Client: The target is threonylcarbamoyl-AMP synthase from Pseudomonas putida: MVSSFRVQQAAREIRAGAVIAYPTEAVWGLGCDPWNEDAVYRLLALKSRPVDKGLILIADNIRQFDFLFEDFPEDWIDRMGSTWPGPNTWLVPHQDLLPEWVTGQHDTVALRVSDHPVVRELCALVGPLISTSCNPGGRPAAKTRLRVEQYFHGQLDLVLGGALGGRKNPSVIRNLATGEVVRPG

The starting nanobody, numbered sequentially along the chain, is: EVQLVESGGGLVKPGGSLRLSCAASGFTFSHYSMAWFRQAPGKEREFVSKISRSGSTYYADSVKGRFTISRDNAKNSLYLQMNSLRAEDTAVYYCARPDYSRYGYRLIWGQGTLVTVSS

In silico complex, binder last:
Amino acid sequence: MVSSFRVQQAAREIRAGAVIAYPTEAVWGLGCDPWNEDAVYRLLALKSRPVDKGLILIADNIRQFDFLFEDFPEDWIDRMGSTWPGPNTWLVPHQDLLPEWVTGQHDTVALRVSDHPVVRELCALVGPLISTSCNPGGRPAAKTRLRVEQYFHGQLDLVLGGALGGRKNPSVIRNLATGEVVRPG
Amino acid sequence: EVQLVESGGGLVKPGGSLRLSCAASGFTFSHYSMAWFRQAPGKEREFVSKISRSGSTYYADSVKGRFTISRDNAKNSLYLQMNSLRAEDTAVYYCARPDYSRYGYRLIWGQGTLVTVSS
Repeated sequence: MVSSFRVQQAAREIRAGAVIAYPTEAVWGLGCDPWNEDAVYRLLALKSRPVDKGLILIADNIRQFDFLFEDFPEDWIDRMGSTWPGPNTWLVPHQDLLPEWVTGQHDTVALRVSDHPVVRELCALVGPLISTSCNPGGRPAAKTRLRVEQYFHGQLDLVLGGALGGRKNPSVIRNLATGEVVRPG
Repeated sequence: EVQLVESGGGLVKPGGSLRLSCAASGFTFSHYSMAWFRQAPGKEREFVSKISRSGSTYYADSVKGRFTISRDNAKNSLYLQMNSLRAEDTAVYYCARPDYSRYGYRLIWGQGTLVTVSS
């Protein structure tokens, strides 16, 4: 169990532009402040990930995404809310309200409200975070802290300790506007 | 300090052409979409054209087919080639860059360059 003090330390680091590793439900995550251009490009470089592919935003609660939901039908908000917190990622029209280093070349952004206690406490302090698997491109996602350190030795600003949440598979991905299942769970 | 400086405006007859430039500094130009807006006297500022970071272009219906937006990331410059100009294209033209925050976004504007289309 990660102490609240360590989570508060991680939050301060994120506000300062840090790229950090943290535990999630299935794998270790890599994250940073989505609005910090330098932090996001550092994260992408660590993963050798093209900016055009876009990234996921993870949050403590659906209200942290309210700035994206202006003029959405109420049933869209209800659909997302019925699956969250949980292992469901929704592809949501971003309406050009997010930086292109988050959305890539897509008309949608991937959103998830996590039920992992470390993620929830961290996002409660800093708002939505970039979330991606904690591995360089072409390598398997990290499932242990040791693997995180082997992959990124000396390159991360912080590795926030804690246990994974016990899921084996990544979240289901659904398109909000069409209802299409893009990736089954 | 983010700066956007437009140039290339002037007086031109209907049917003529102009090329506008916007010199950008104080940020990593290649990381941002860039846009042109215009404001005719007594009217609200309106969208003209946008070019994404990757080069995808978008145009208002009123200028589609006549105006071409482009960028040169090596020179930190945004351009607007305006052909077949009409009197209704008379306006101050502004270069714009997004300024994102977690609570929404706004645009950072240049000072503008005047285009007058008159016989």

Consultant: Every structure and outcome here comes from comparing computed models of the complex, and none is measured.

Client: Judge the H31V/S52R/R53E/R102F candidate: does binding to the target drop?

Consultant: Yes, predicted binding drops sharply, and the nanobody has no reliable placement. In the starting design, binder H31 hydrogen-bonds to target E37, while binder R53 and R102 form salt bridges with target D52 and D33. Binder S52 only grazes target E100. Removing both arginines and putting a negative charge near D52 probably suits this acidic surface poorly, though no single mutation can be blamed. The starting design remains the template, the best design so far on which each candidate is built.

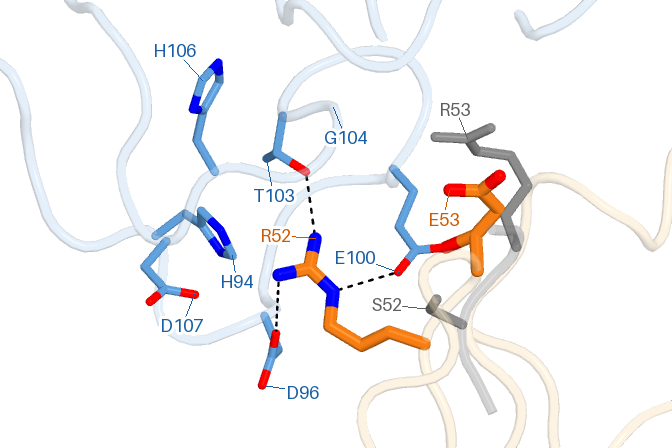
Binder R53E/S52R with target residues including D96, E100 and D107, showing old side chains in gray, new ones in orange and the target's in blue. The close-ups each come from a single predicted structure, whose polar contacts are dashed; a bond that most other predictions lack is treated as absent in the text.

Client: I'm deciding whether to order R53M. Does it bind better or worse than the template?

Consultant: Worse; modelled binding drops, so the template stays. Methionine at this CDR2 position keeps the packing against target V51 and E100 and the backbone hydrogen bond to E100. Being uncharged, it loses the salt bridge to target D52 and apparently offers nothing in exchange.

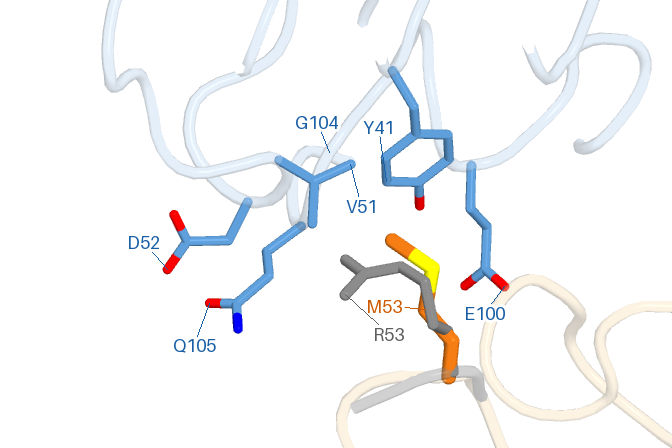
Binder R53M with target residues including V51, D52 and E100.

Client: Is S54T worth pursuing for binding?

Consultant: Not for binding; the prediction is about the same, and S54 stays. This CDR2 serine only brushes target Q105. Threonine adds a methyl group and also skims target D52, contacts that seem too light to matter.

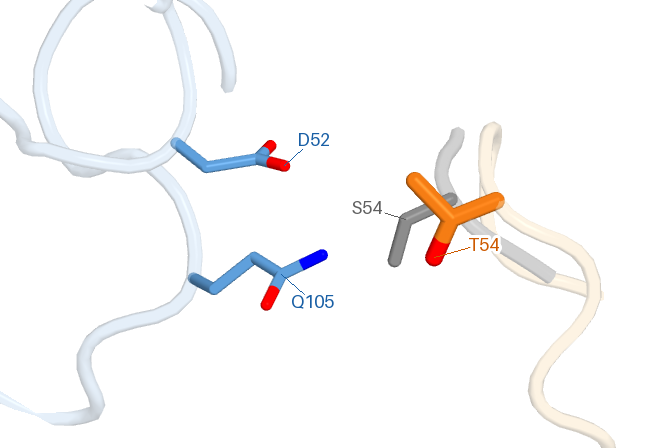
Binder S54T with target D52 and Q105.

Client: Is Y105R a stronger binder than the template?

Consultant: Yes, it is predicted to be stronger, and it becomes the template. The CDR3 tyrosine hardly reaches target D96 and L97, whereas arginine packs against L97. Its long, flexible side chain may fit the leucine better, and a positive charge near D96 could also help.

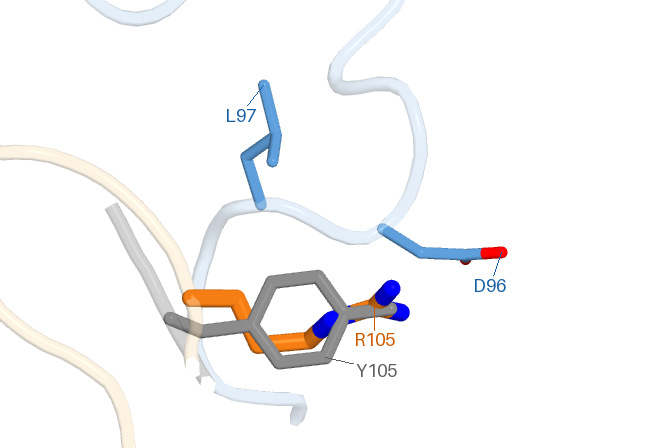
Binder Y105R with target D96 and L97.

Client: Judge Y32W/M34S/R53F/S101T: does binding drop?

Consultant: No, computed binding climbs slightly, and all four mutations enter the template. In CDR1, W32 still packs against target W101 but gives up the tyrosine's contacts with target E37. Binder position 34 has no lasting contact either way. Binder F53 loses the salt bridge to target D52 and the backbone hydrogen bond to E100, and lies against target V51, E100 and G104.

In CDR3, T101 keeps the backbone hydrogen bond to target W35, and Y100 gains packing and a hydrogen bond with target E100. The added packing may outweigh the lost polar contacts, but the gain belongs to the group.

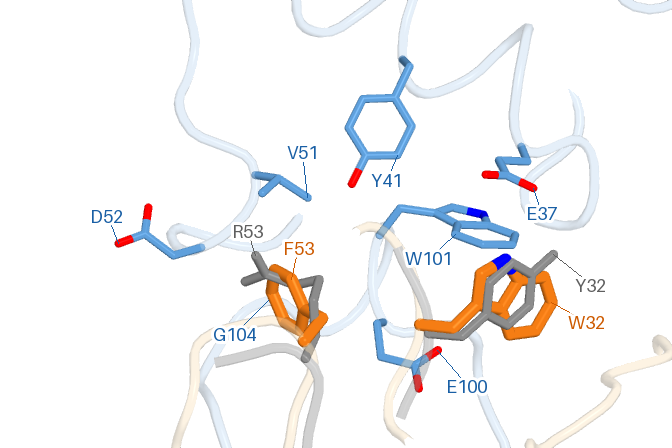
Binder R53F/Y32W with target residues including E37, V51, E100 and W101.

Client: If I order G104W, should I expect better or worse binding?

Consultant: Worse; predicted binding drops, so the glycine stays. Binder G104, in CDR3, lightly touches target F67 and L97, while tryptophan finds no stable contact. Other binder residues gain contacts, including Y103 with target W35, but binder T101 loses its backbone hydrogen bond to W35. The loop may need glycine's small size or flexibility.

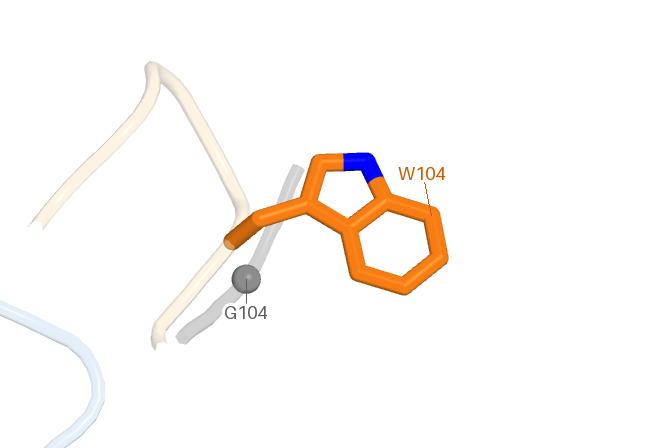
Binder G104W, with no target residue close enough to be drawn.

Client: Is F53L/Y100Q/R102F/R105M worth pursuing?

Consultant: No, it is predicted to bind far worse, with no dependable binding position, and is set aside. It replaces binder F53, which covers target V51, along with binder Y100 and R105, which both rest on target L97. It also removes the charge that binder R102 pairs with target D33. Too much of the interface probably changes at once, and the separate costs are unknown.

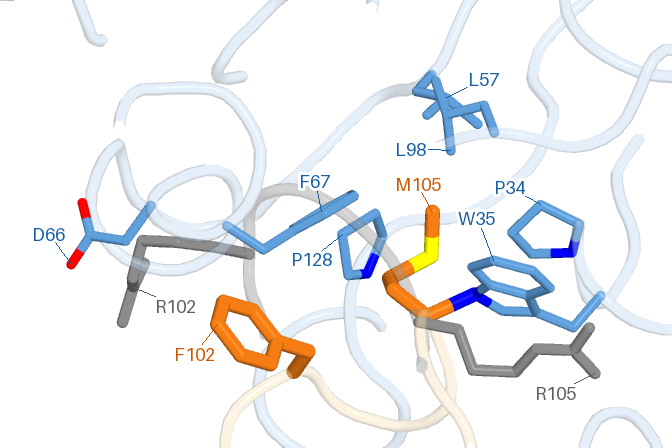
Binder R105M/R102F, with the old binder laid onto the new pose and target residues including W35, F67 and L98.

Client: Is P98S a stronger binder than the template?

Consultant: No, it is equivalent in the predictions, so P98 stays. This CDR3 proline only grazes target E100, and serine makes no persistent contact. Binder R105 gains a hydrogen bond to the backbone of target D96, without a clear benefit.

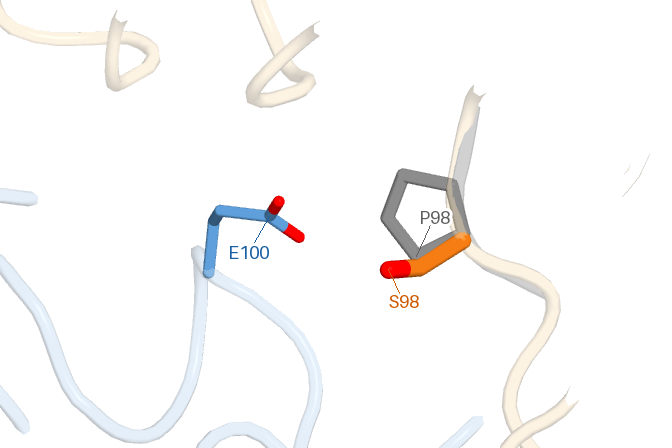
Binder P98S with target E100.

Client: Judge H31T/W32Y/Y58N/T101S: does binding drop?

Consultant: Yes, modelled binding drops steeply and the placement becomes uncertain, so the template is unchanged. Binder H31 had hydrogen-bonded to target E37 and packed against E37 and Y41, which a shorter threonine may be unable to do. That makes H31T a suspect, since W32Y and T101S restore starting residues and binder Y58, in CDR2, has no regular contact. The candidate doesn't isolate it, however.

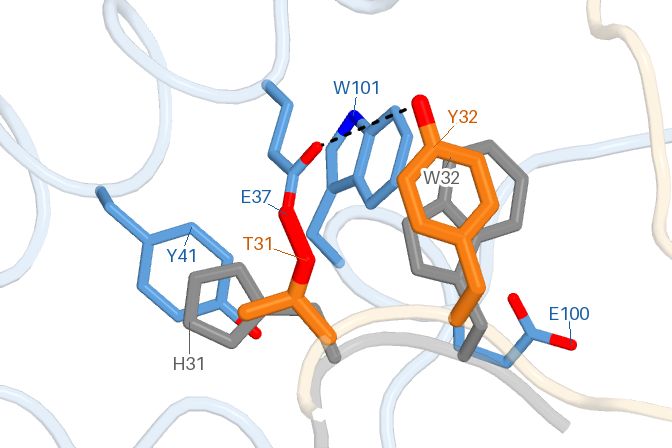
Binder H31T/W32Y with target E37, Y41, E100 and W101.

Client: I'm considering H31M/Y100N/R102V/Y103M. Does it bind better or worse?

Consultant: Far worse in the predictions, and it is not kept. No trustworthy arrangement emerges, so the new contacts can't be read. Binder Y103 only skims target F67, but binder H31, Y100 and R102 all supply both packing and polar bonds, including those to target E37, E100 and D33 respectively. Losing those side chains together is a plausible cause.

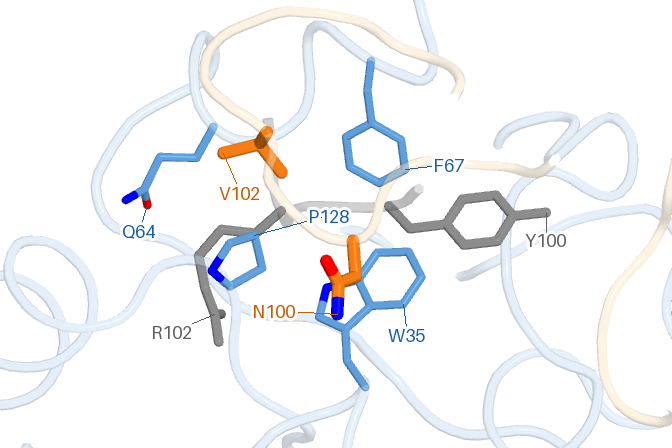
Binder R102V/Y100N, with the old binder laid onto the new pose and target W35, Q64, F67 and P128.

Client: Is T101Y worth pursuing for binding?

Consultant: Not for binding; it is expected to be about unchanged, and T101 stays. The hydrogen bond to target W35 uses the binder's backbone, which is presumably why it survives a much larger side chain. Binder Y103 gains packing against target W35, F67 and P128, while binder K50 loses its salt bridge to target D96. These changes may cancel.

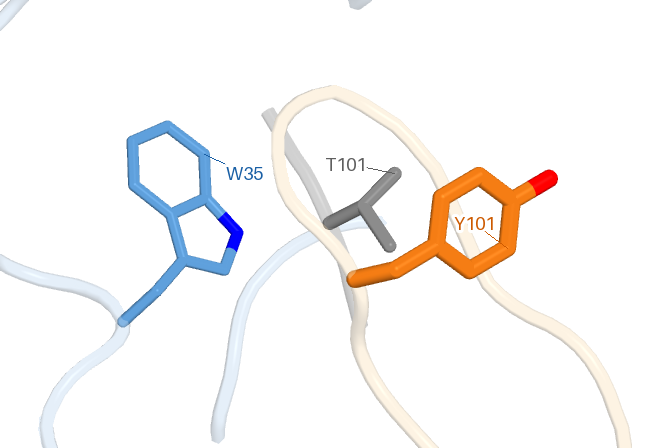
Binder T101Y with target W35.

Client: Is F53M a stronger binder than the template?

Consultant: No, it is predicted to be weaker, so F53 stays. Methionine keeps target V51 and E100 and regains the backbone hydrogen bond to E100, but loses target G104. Binder S33 and Y100 also lose hydrogen bonds to E100. Methionine has now fallen short of both arginine and phenylalanine, suggesting that this spot prefers a larger side chain with a flat end.

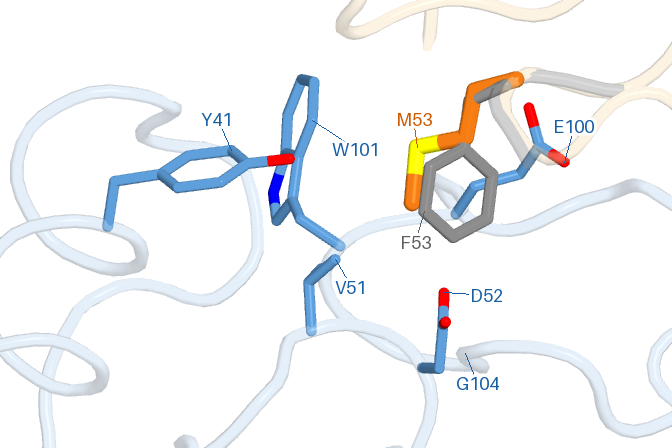
Binder F53M with target residues including V51, E100 and G104.

Client: Judge Y103V: does binding drop?

Consultant: Yes, computed binding drops, and the mutation is left out. Both side chains at this CDR3 position merely brush target F67, and binder W32 even gains a hydrogen bond to target E37. The contacts don't explain the loss.

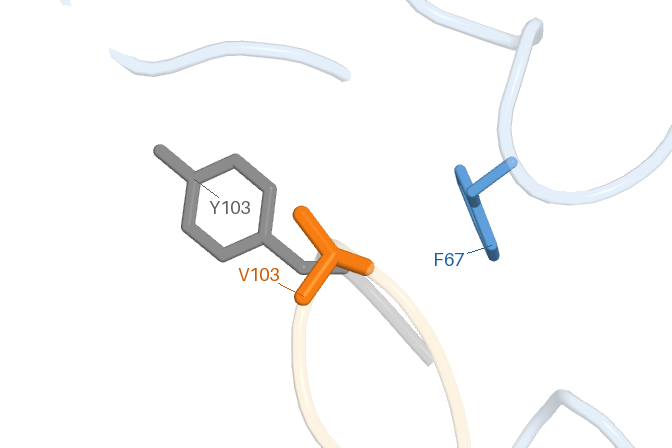
Binder Y103V with target F67.

Client: I'm deciding whether to order Y100I. Does it bind better or worse?

Consultant: Worse; expected binding drops, so Y100 stays. The tyrosine lies along the target's L97, L98, P99 and E100 and hydrogen-bonds to E100. Isoleucine, with neither ring nor hydroxyl, holds only L98 and P99. Binder K50 also loses its salt bridge to target D96, and binder R102 its hydrogen bond to the backbone of target V126. The tyrosine may therefore help seat other parts of the interface too.

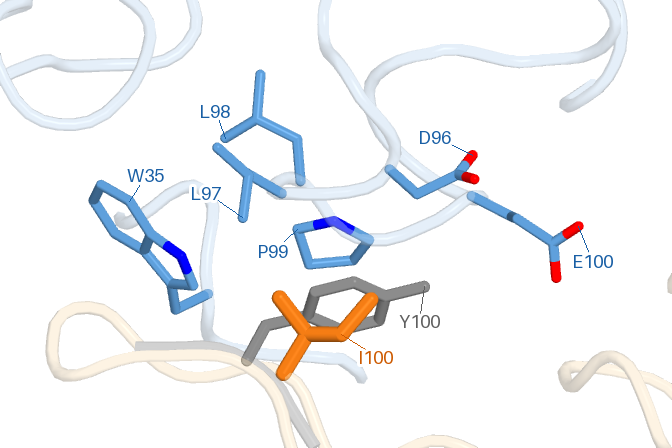
Binder Y100I with target residues including L97, L98, P99 and E100.

Client: Is Y103S worth pursuing for binding?

Consultant: Yes, it is predicted to bind slightly better, and it joins the template. Serine gives up the faint touch on target F67 and makes no lasting contact, so direct interactions don't account for the gain. Small size alone isn't the answer, given the valine result. A small, polar, unbranched residue may suit the loop's shape or its exposure to water.

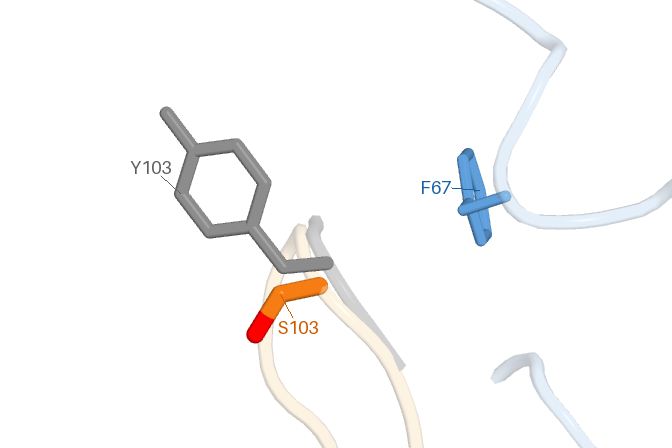
Binder Y103S with target F67.

Client: Is H31T/W32Y/T101S/S103R a stronger binder than the template?

Consultant: No, it is modelled as far weaker, with no reliable placement, and is discarded. Binder S103 has no contact to lose, whereas H31 meets target E37 and Y41, and binder W32 meets target W101. H31T/W32Y/T101S also appeared in an earlier large loss, which points toward that shared set without clearing S103R.

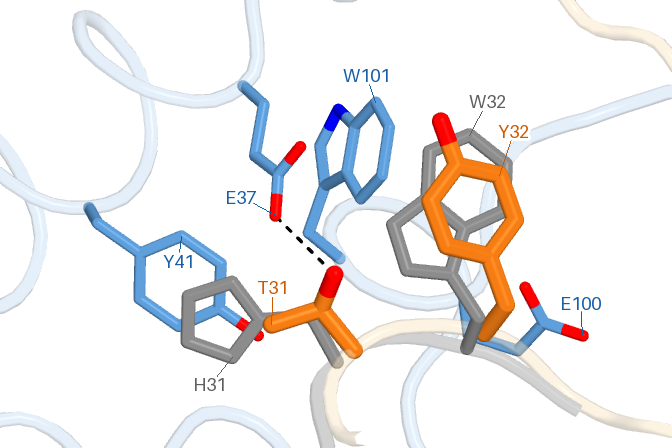
Binder H31T/W32Y with target E37, Y41, E100 and W101.

Client: Judge S33N: does binding drop?

Consultant: No, predicted binding holds steady, and S33 stays. Both small polar residues at this CDR1 position pack against target E100 and hydrogen-bond to it through backbone and side chain. New hydrogen bonds from binder W32 to target E37 and from binder S54 to target Q105 bring no clear advantage.

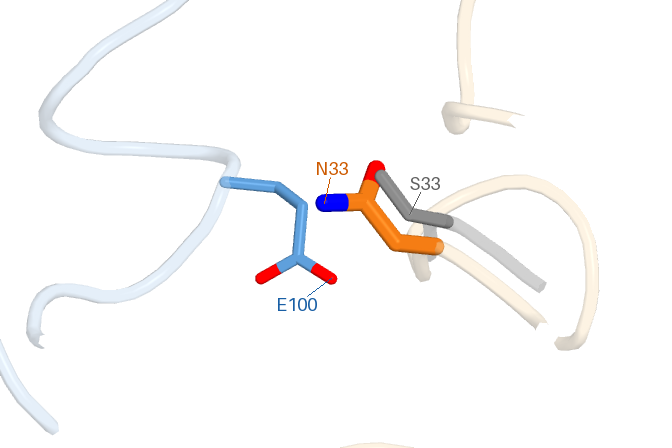
Binder S33N with target E100.

Client: If I order W32Y/F53M/T101S/R106L, should I expect better or worse binding?

Consultant: Far worse; predicted binding falls sharply and the nanobody shifts on the target, so the template stands. Binder Y32 regains target E37, but binder M53 loses target G104 and binder S101 loses target W35. Position 106, in CDR3, has no stable contact either way. Binder Y100 leaves target L97 and E100 and picks up W101, while binder R105 gains contacts with target Q95 and D96.

F53M was unfavorable alone and probably contributes. W32Y/T101S again accompanies a large loss, this time with H31 intact, so the earlier losses can't simply be assigned to H31T.

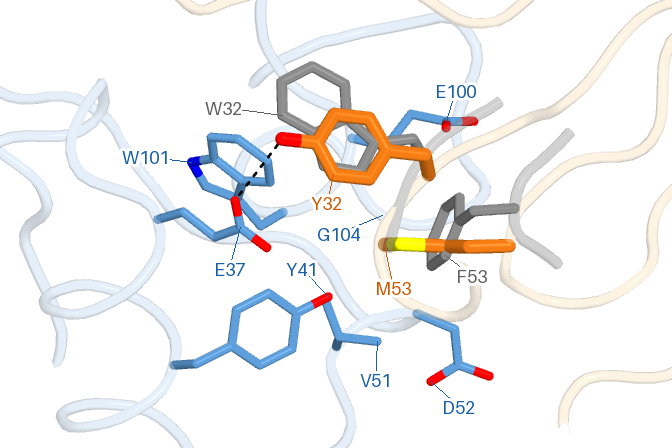
Binder F53M/W32Y with target residues including E37, V51, E100 and W101.

Client: Which design comes out best overall?

Consultant: The template carrying Y32W/M34S/R53F/S101T/Y103S/Y105R. It is predicted to bind far better than the starting design, and its interface is modelled with confidence. Its sequence is: EVQLVESGGGLVKPGGSLRLSCAASGFTFSHWSSAWFRQAPGKEREFVSKISFSGSTYYADSVKGRFTISRDNAKNSLYLQMNSLRAEDTAVYYCARPDYTRSGRRLIWGQGTLVTVSS

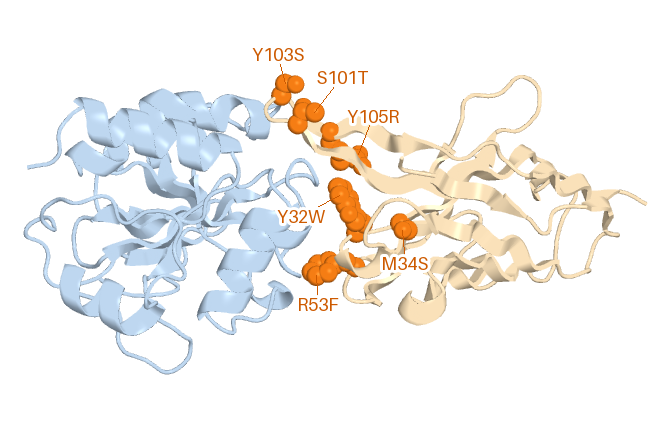
The whole final complex, with the target in pale blue, the binder in pale orange and side chains that differ from the start as orange spheres.

Client: What does this target want from a binder?

Consultant: The predictions favor aromatic packing combined with partners for the target's acidic residues. In CDR3, that means tyrosine at 100 along target L97 to E100, arginine at 102 against target D33, W35 and V126, and arginine at 105 against target L97 and the D96 backbone. The case for R102 rests on its contacts and on grouped mutations. Binder position 101 holds target W35 through its backbone and accepts threonine or tyrosine.

In CDR2, they favor a large, flat side chain such as phenylalanine at 53 over target V51, E100 and G104, while binder K50 pairs with target D96. In CDR1, the favored design has H31 on target E37 and Y41, W32 on target W101, and a small hydrogen-bonding residue at 33 for target E100.

Positions with little contact matter too: the predictions prefer serine at binder 103 and glycine at 104. They argue against methionine at 53, isoleucine at 100, valine at 103, tryptophan at 104, and replacing several of the binder's main polar contacts at once.